# Designing a minibinder against ribosome-binding factor A

The target is ribosome-binding factor A from Flavobacteriales.

Target sequence: MDSQRQKKVSTLIKKDIGVIIDSFLRNRVFKGVLVSVTKVKTTSDLSQSKVFLSVFPSGKTTELLSFLVKNKFEIKRKFISLVRGQLRVMPEINFLIDDSLDYIEKIENVIKNGGENPIKK

Starting binder sequence: PDWEEALAKLDPESLRRYQWIADVLKDEIREQGGKLSERQIRRMARRQIRALADQYQLMHPDAEPADEAALLRGMLRILQ

Modelled complex:
């Protein structure tokens, strides 16, 4: 169970990193791409935070992740400026893909289109 | 209509994101050239509306949750 500090850090990151990424993409050439931060997991020592991303359309995922990693320094700087001392220690941010919703969508498409699922009703 | 009321409760940032979602989804629907079913379009929109509502709640933790169903109905009207 996460401590109150871990929850606070994760909530701030989820809230403000999401806003920063949206602005970053709208101001660049990533028209036609939506990104959401679906969850943030912060280590108990507050040194690292995993930021899970959902990317639409999914075919843009690798390109987008590479772009965010290349710009991680600027994204961190904007986040620090935005939180303005609400955090004493800034965790290392690592971007990961959350593909759980894409998996559910793939299963639903197989069932609807009469895929290889032998159970029909 | 209930989507007008739901939209009126959103802050300006959330309203801009709502329109951005509409723009991106319109482009994707056009790029697919009519291959997307109504069910697929609804699923796409619902996923994005849920993410928007979640972000809204993070930004406004003391506010009533956004009316996801109403926002989705408005989005689907825009996408027609």
């Amino acid at each position: 169970m996460d401590s109150q500090r871990q929850k606070k850090v994760s909530t701030l990151i989820k809230k403000d990193i999401g806003v920063i990424i949206d602005s970053f993409l709208r101001n660049r050439v990533f028209k036609g791409v939506l990104v959401s931060v679906t969850k943030v997991k912060t280590t108990s020592d507050l040194s690292q935070s995993k930021v899970f991303l959902s990317v639409f359309p999914s075919g843009k995922t690798t390109e987008l992740l590479s772009f965010l990693v290349k710009n991680k320094f600027e994204i961190k700087r904007k986040f620090i400026s935005l939180v303005r001392g609400q955090l004493r220690v800034m965790p290392e941010i690592n971007f990961l893909i959350d593909d759980s919703l894409d998996y559910i969508e793939k299963i639903e498409n197989v069932i609807k289109n009469g895929g290889e699922n032998p159970i029909k009703k | 209509p209930d989507w007008e009321e739901a939209l009126a409760k959103l802050d300006p940032e959330s309203l801009r994101r709502y329109q951005w979602i509409a723009d991106v989804l319109k482009d994707e629907i056009r790029e697919q050239g009519g291959k997307l079913s109504e069910r697929q379009i609804r699923r796409m929109a619902r996923r994005q509306i849920r993410a928007l509502a979640d972000q809204y709640q993070l930004m406004h933790p003391d506010a009533e949750p956004a009316d996801e169903a109403a926002l989705l109905r408005g989005m689907l009207r825009i996408l027609q």

Every structure and outcome here reflects a computational prediction of the interface, and none has been measured in a laboratory.

## Helix 2 beside the target's Phe56

The first variant, Glu28Gln in the binder's helix 2, is strongly disfavored by the calculation relative to the starting design. Glu28 rests against the target's Phe56 and Pro57, whereas with glutamine the binder can no longer be placed reliably on the target. The two side chains have almost the same shape, which suggests that the negative charge matters, although Glu28 has no salt bridge to the target that would explain why. The starting design remains the parent, meaning the best design so far and the basis for the next variant.

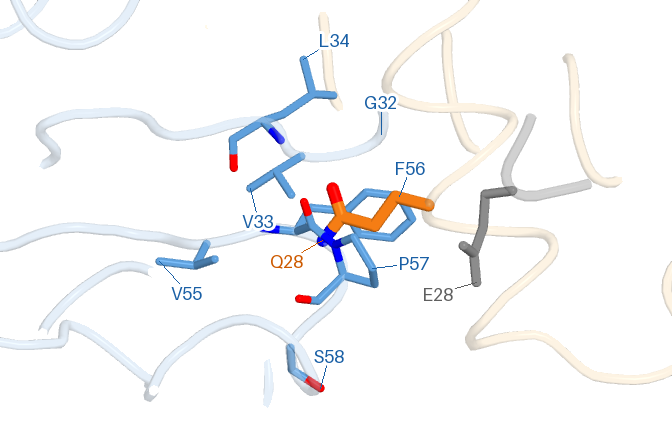
Glu28Gln overlaid on the parent's pose, with the old side chain in gray, the new one in orange, and target residues including Phe56 and Pro57 in blue. These views use one predicted model apiece and draw its polar contacts as dashes; the text goes by what most predictions agree on, which may be fewer bonds.

## Outside the contact surface

Leu15Arg, also in helix 2, is heavily disfavored. The binder's Leu15 has no consistent contact with the target, yet the variant has no dependable binding arrangement. Exchanging a hydrophobic side chain for a long, charged one may disturb the binder's own packing, and with it the helix that presents the contact residues.

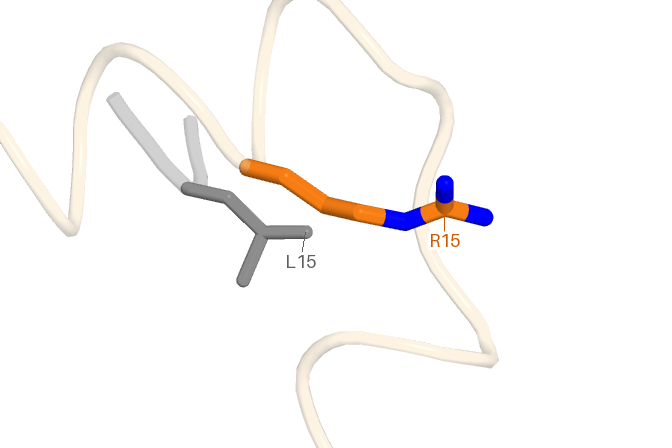
Leu15Arg, with no target residue near enough to be drawn.

The calculation favors Asp2Glu, in helix 1. The substitution keeps the charge and adds one methylene group, and neither side chain engages the target steadily. Elsewhere, the binder's Arg17 gains a hydrogen bond to the target's Ser36, while the binder's Asp54 loses its salt bridge to the target's Lys14. That exchange does not clearly account for the improvement. The variant becomes the parent, and Glu2 is carried forward.

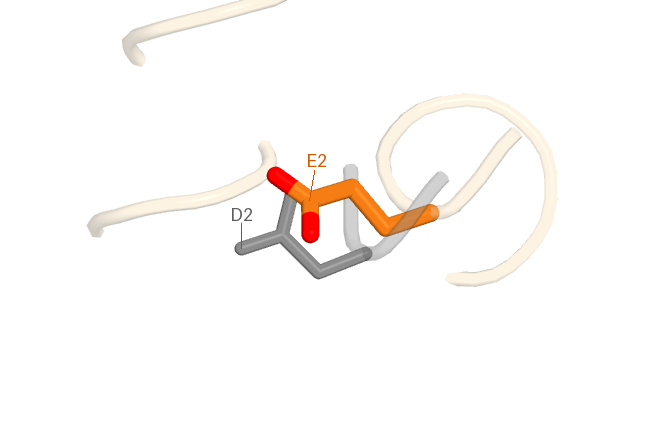
Asp2Glu, with no target residue within drawing range.

## Along helix 3

Arg47Met and Ala51Ile, made together, are disfavored. In the parent, Arg47 lies against the target's Leu101 and forms salt bridges with its Asp102 and Glu105, but methionine keeps only the leucine contact. Ala51 just grazes the target's Ser36, while the larger isoleucine reaches its Thr38 and Leu101. The binder also loses backbone hydrogen bonds made by its Trp20 and Gln55, and its Met59 leaves the target's Val19. The added packing probably fails to repay the lost polar interactions, though this variant cannot separate the two substitutions.

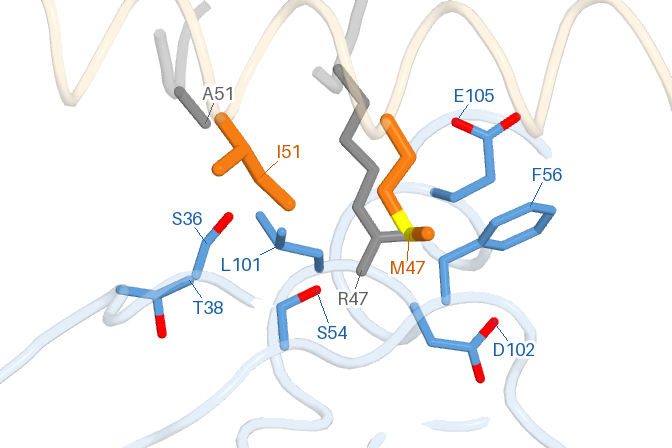
Arg47Met and Ala51Ile among target residues including Ser36, Thr38, Leu101, Asp102 and Glu105.

The pair Gln55Leu and Met59Ala is disfavored by a wide margin. The binder's Gln55 hydrogen-bonds to the backbone of the target's Lys15, and its Met59 covers that lysine and the target's Val19. Leucine's side chain cannot make a hydrogen bond, and alanine has little of methionine's reach. Either loss, or both, could explain why the prediction finds no convincing complex.

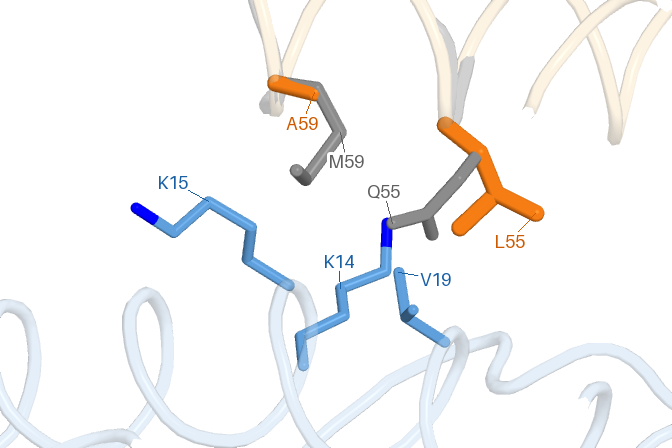
Gln55Leu and Met59Ala overlaid on the parent's pose, beside the target's Lys14, Lys15 and Val19.

## Helix 2 and the target's strands

Val24Tyr is strongly disfavored. The parent's valine fits against the target's Gly32, Leu34 and Phe56, a largely nonpolar surface that suits a compact, branched side chain. With tyrosine, the binder's position becomes uncertain. The likely reason is crowding, since a large ring at a close contact can hold a whole helix away from its partner.

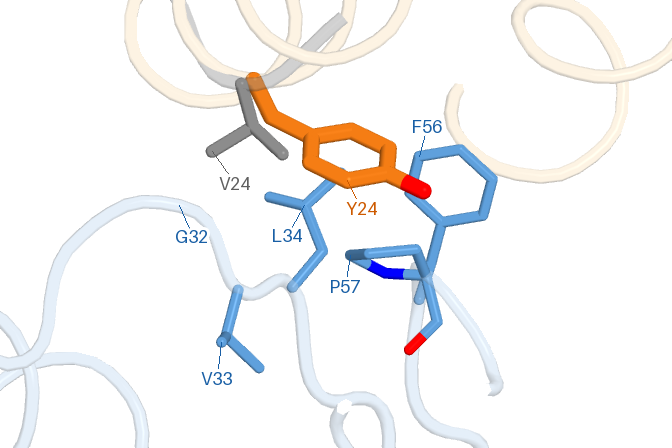
Val24Tyr overlaid on the parent's pose, near the target's Gly32, Leu34 and Phe56.

The calculation disfavors Leu25Met. Both side chains touch the target's Phe56, so the local contact survives. Farther off, the binder's Trp20 loses its hydrogen bond to the backbone of the target's Val33, and the binder's Glu13 no longer sits near the like charge of the target's Asp22. Flexible methionine may seat the helix less precisely than leucine does.

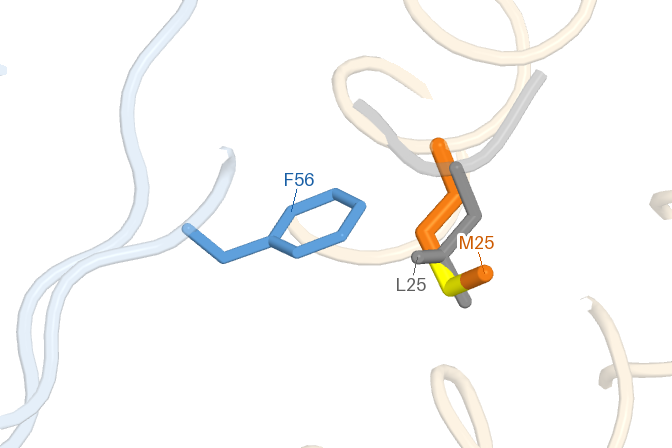
Leu25Met next to the target's Phe56.

Arg17Val is sharply disfavored. In the parent, Arg17 forms a salt bridge with the target's Asp22 and hydrogen-bonds to its Ser36 and the backbone of its Val35. Valine has neither the charge nor the side-chain donors for these interactions, and the variant settles into no reliable position.

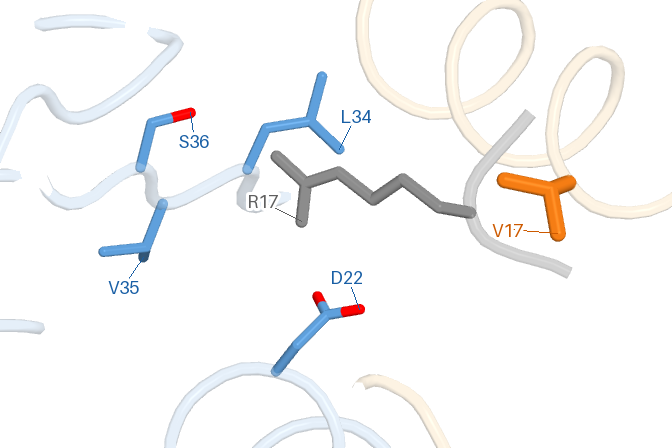
Arg17Val overlaid on the parent's pose, with the target's Asp22, Leu34, Val35 and Ser36.

Arg17Met, at the same position, is also strongly disfavored. Methionine offers much of arginine's length and suits a helix better than valine, yet the complex is again poorly defined. Taken together, the two variants suggest that this site depends on arginine's charged, hydrogen-bonding tip. The parent still differs from the start only by Asp2Glu.

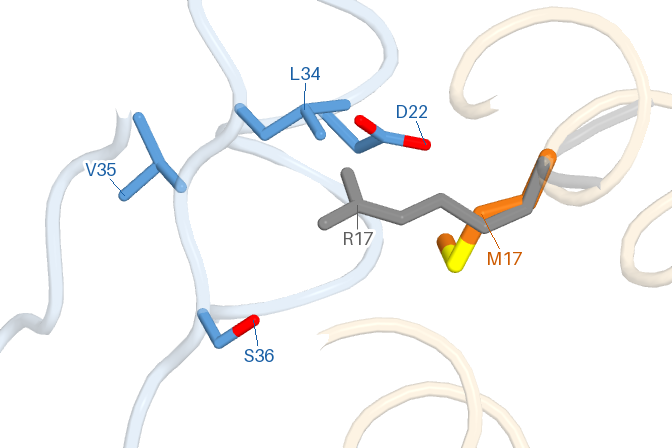
Arg17Met overlaid on the parent's pose, with the target's Asp22, Leu34, Val35 and Ser36.

## The middle of helix 2 and the end of helix 3

Trp20Tyr combined with Met59Glu is favored by the calculation. Trp20 spreads across the target's Arg26, Lys31 and Leu34 and hydrogen-bonds to the backbone of its Val33. Tyrosine keeps the Leu34 contact and bonds to the target's backbone at both Gly32 and Val33, so its hydroxyl appears well suited to this loop. Glu59 lies against the target's Lys15 and Val19 as methionine did. Its charge may complement the lysine, although no salt bridge is seen.

Meanwhile, the binder's Arg17 gives up its hydrogen bonds to the target's Val35 and Ser36, and the binder's Arg47 loses its salt bridge to the target's Glu105. A design can therefore improve while shedding contacts. Both substitutions enter the parent, and this variant alone gives neither the credit.

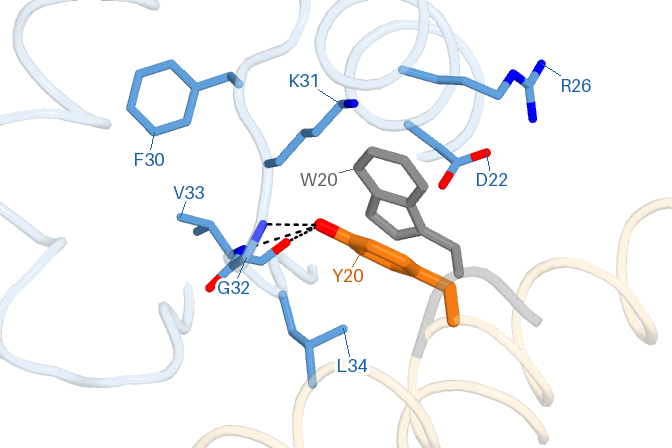
Trp20Tyr with target residues including Arg26, Lys31, Gly32, Val33 and Leu34.

Lys26Ala is heavily disfavored. The binder's Lys26 has no persistent partner on the target, but without it the predicted complex becomes unreliable. The interface contacts do not explain this, and the lysine may have a role within the binder itself.

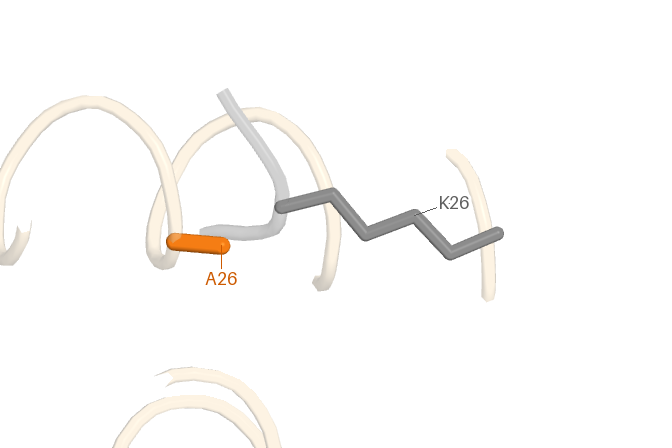
Lys26Ala overlaid on the parent's pose, with no target residue close enough to show.

## Facing the target's Arg26 and its helix around Ile104

With Arg16Glu and Arg43Phe together, the calculation is essentially indifferent. The binder's Arg16 sits near the like-charged Arg26 of the target, and glutamate removes that repulsion but makes only glancing contact. At binder position 43, arginine touches the target's Ile104, while phenylalanine covers its Leu101, Ile104 and Glu105. The binder's Arg47 also gains a hydrogen bond to the backbone of the target's Val55 and a salt bridge with its Asp102. These changes bring no net advantage, so the parent is kept.

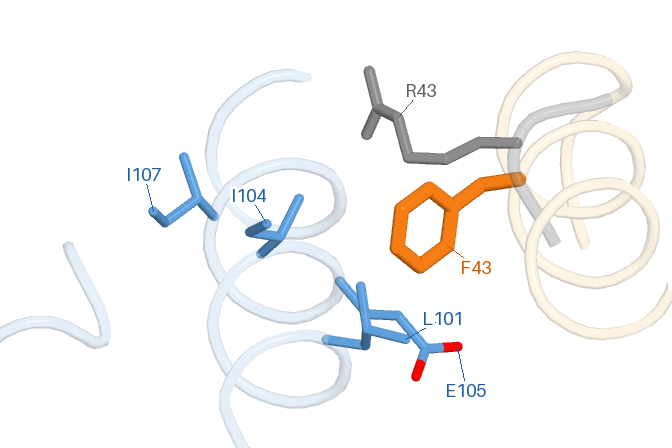
Arg43Phe in the double variant, beside the target's Leu101, Ile104, Glu105 and Ile107.

Arg43Phe on its own is favored. The ring lies on the target's Ile104 and Glu105, and plausibly fits the nonpolar parts of those side chains better than arginine does. The binder's Gln40 now touches and hydrogen-bonds to the target's Asn109, and the binder's Arg47 again reaches the backbone of the target's Val55. Because this variant differs from the previous one only at position 16, Arg16Glu appears to have cancelled the benefit of the ring. Phe43 joins the parent, and Arg16 stays.

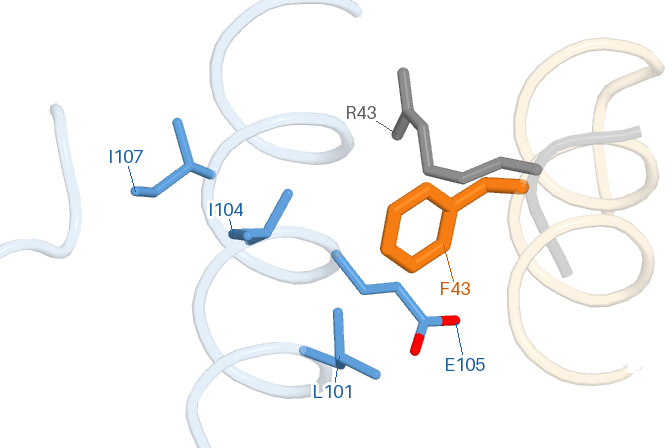
Arg43Phe alone, beside the target's Leu101, Ile104, Glu105 and Ile107.

Arg47Met, now as a single substitution, is strongly disfavored. The parent's Arg47 uses its whole side chain: it lies along the target's Phe56 and Leu101, hydrogen-bonds to its Ser54 and Val55 backbone, and pairs with its Asp102. Methionine instead touches only the target's Tyr103, and the binder's Gln40 no longer rests against the target's Asn109. Both variants containing Met47 fall below their parents, which suggests that hydrophobic length cannot replace this arginine's polar network.

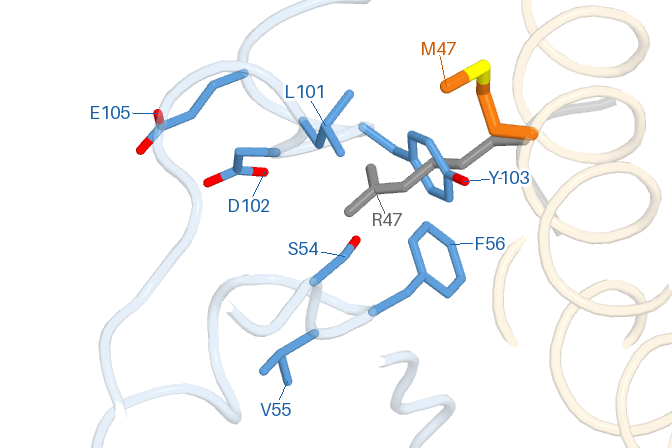
Arg47Met with target residues including Ser54, Val55, Phe56, Leu101, Asp102 and Tyr103.

## The target's Lys15 patch and Gly32 loop

The calculation disfavors Glu59Phe by a large margin. Phenylalanine touches the same target residues as glutamate, Lys15 and Val19. Elsewhere, the binder's Arg16 loses the salt bridge it makes with the target's Asp22 in this parent and moves away from the target's Arg26. The binder's Arg17 gains a backbone hydrogen bond to the target's Val35, and its Arg47 gains packing against the target's Ser54. A rigid, uncharged ring may suit the lysine poorly and shift neighboring contacts, but the local packing alone does not explain so large a penalty.

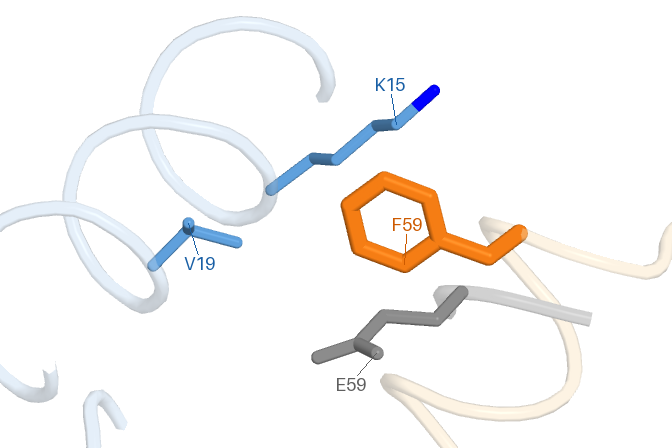
Glu59Phe against the target's Lys15 and Val19.

Tyr20Trp, which restores the starting residue, is strongly disfavored. Tyr20 bonds to the target's backbone at Gly32 and Val33 and touches its Leu34, whereas the tryptophan variant yields no trustworthy placement. This isolates the value of tyrosine in the current parent. Earlier designs do accommodate Trp20, so the cost of the larger ring seems to depend on the rest of the binder, which now includes Phe43 and Glu59.

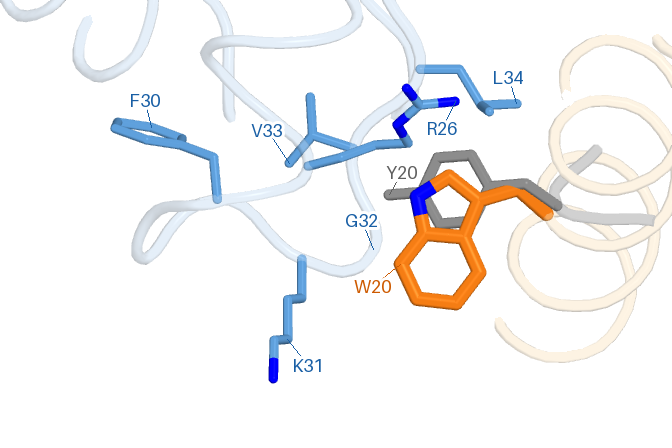
Tyr20Trp with the target's Arg26 and its stretch from Phe30 to Leu34.

Tyr20Leu together with Glu59Ala is disfavored. Leucine retains contact with the target's Leu34 but cannot hydrogen-bond to the loop, and alanine only brushes the target's Lys15. The binder's Arg17 regains hydrogen bonds to the target's Val35 and Ser36. However, the binder's Arg16 loses its salt bridge to the target's Asp22, and its Gln40 loses packing against the target's Asn109. The missing hydroxyl and the shortened side chain at position 59 could each contribute, and neither substitution is kept.

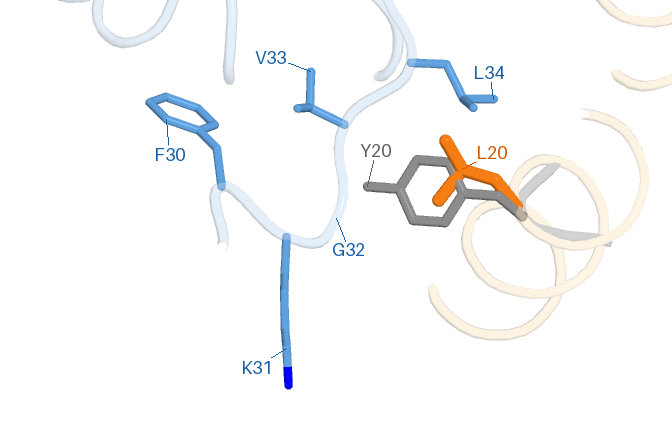
Tyr20Leu with the target's Phe30, Lys31, Gly32, Val33 and Leu34.

## The start of helix 3 and the nonpolar face of helix 2

Gln40Leu is sharply disfavored. The binder's glutamine touches and hydrogen-bonds to the target's Asn109, whereas leucine meets the target's Glu105 and the whole binder shifts. New contacts form between the binder's Leu25, Glu28 and Met44 and the target's Leu34, Pro57 and Leu101, respectively. At the same time, the binder's Arg16 loses its hold on the target's Asp22 and Arg26, and its Val24 leaves the target's Phe56. The hydrogen bond between the two amides may help keep the surfaces aligned.

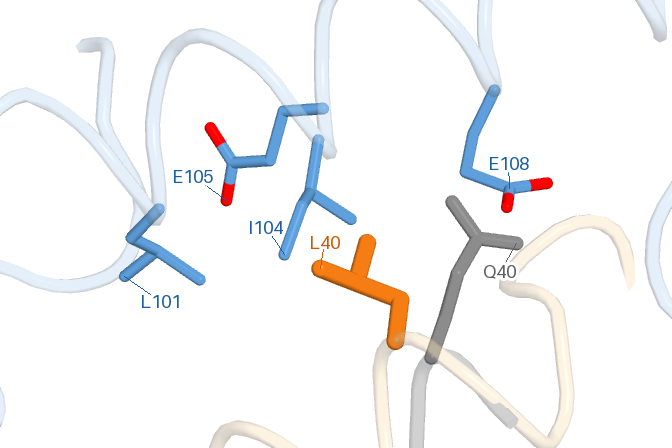
Gln40Leu, with the parent overlaid on the variant's pose, near the target's Leu101, Ile104, Glu105 and Glu108.

Val24Leu paired with Phe43Glu is strongly disfavored by the calculation. In the parent, Val24 meets the target's Gly32, Leu34 and Phe56, and Phe43 meets its Ile104 and Glu105. The variant has no well-defined position on the target. Leucine may crowd the valine site, as tyrosine seems to, while glutamate brings a negative charge to an already acidic target helix. Their effects cannot be separated here, and the parent is unchanged.

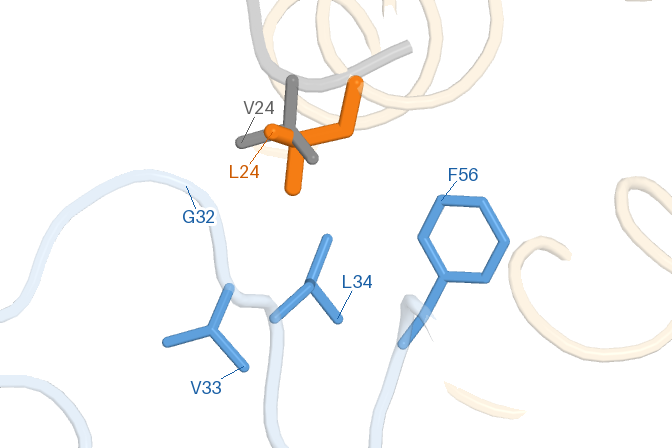
Val24Leu with the target's Gly32, Val33, Leu34 and Phe56.

## The whole interface

The best design overall carries Asp2Glu, Trp20Tyr, Arg43Phe and Met59Glu. The calculation strongly favors it over the starting design and predicts its interface with confidence.

Final binder sequence: PEWEEALAKLDPESLRRYQYIADVLKDEIREQGGKLSERQIRFMARRQIRALADQYQLEHPDAEPADEAALLRGMLRILQ

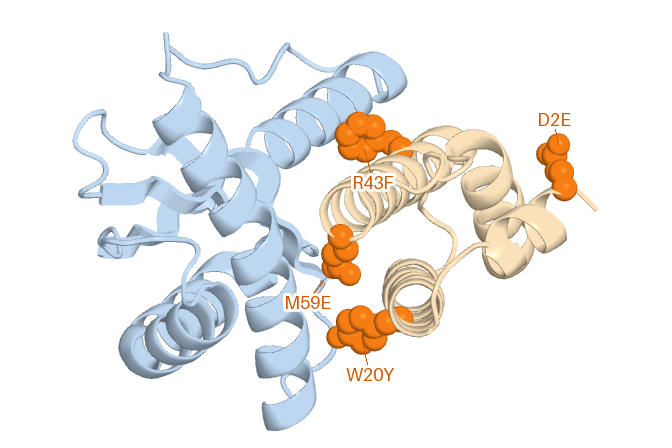
The final complex, with the target in pale blue, the binder in pale orange, and the side chains that differ from the start as orange spheres.

The predictions favor a binder that covers the target's Leu34 and Phe56 with closely fitting nonpolar side chains, supplied here by Ile21, Val24, Leu25 and Met44. Compact valine is preferred at binder position 24, and leucine over methionine at 25. Aromatic rings suit particular sites around this patch: the binder's Tyr20 can hydrogen-bond to the target's loop backbone, and its Phe43 lies against the target's Ile104.

They also favor specific polar side chains on the binder. Arginine at 17 pairs with the target's Asp22, joined by arginine at 16, and arginine at 47 links the target's Ser54, Val55 and Asp102. Glutamine at 40 faces the target's Asn109, and glutamate is preferred to glutamine at 28. The best design meets the target's Lys15 with Gln55 and Glu59, although Gln55 is never changed alone and Glu59 is never compared with methionine in isolation.

By the same predictions, the changes to avoid are nonpolar replacements at binder positions 17, 40 and 47, a bulky ring at 24 or 59, and probably an acidic residue at 16 or 43. The binder's Leu15 and Lys26 are also best retained, because the modelled complex can depend on residues that make no steady contact with the target.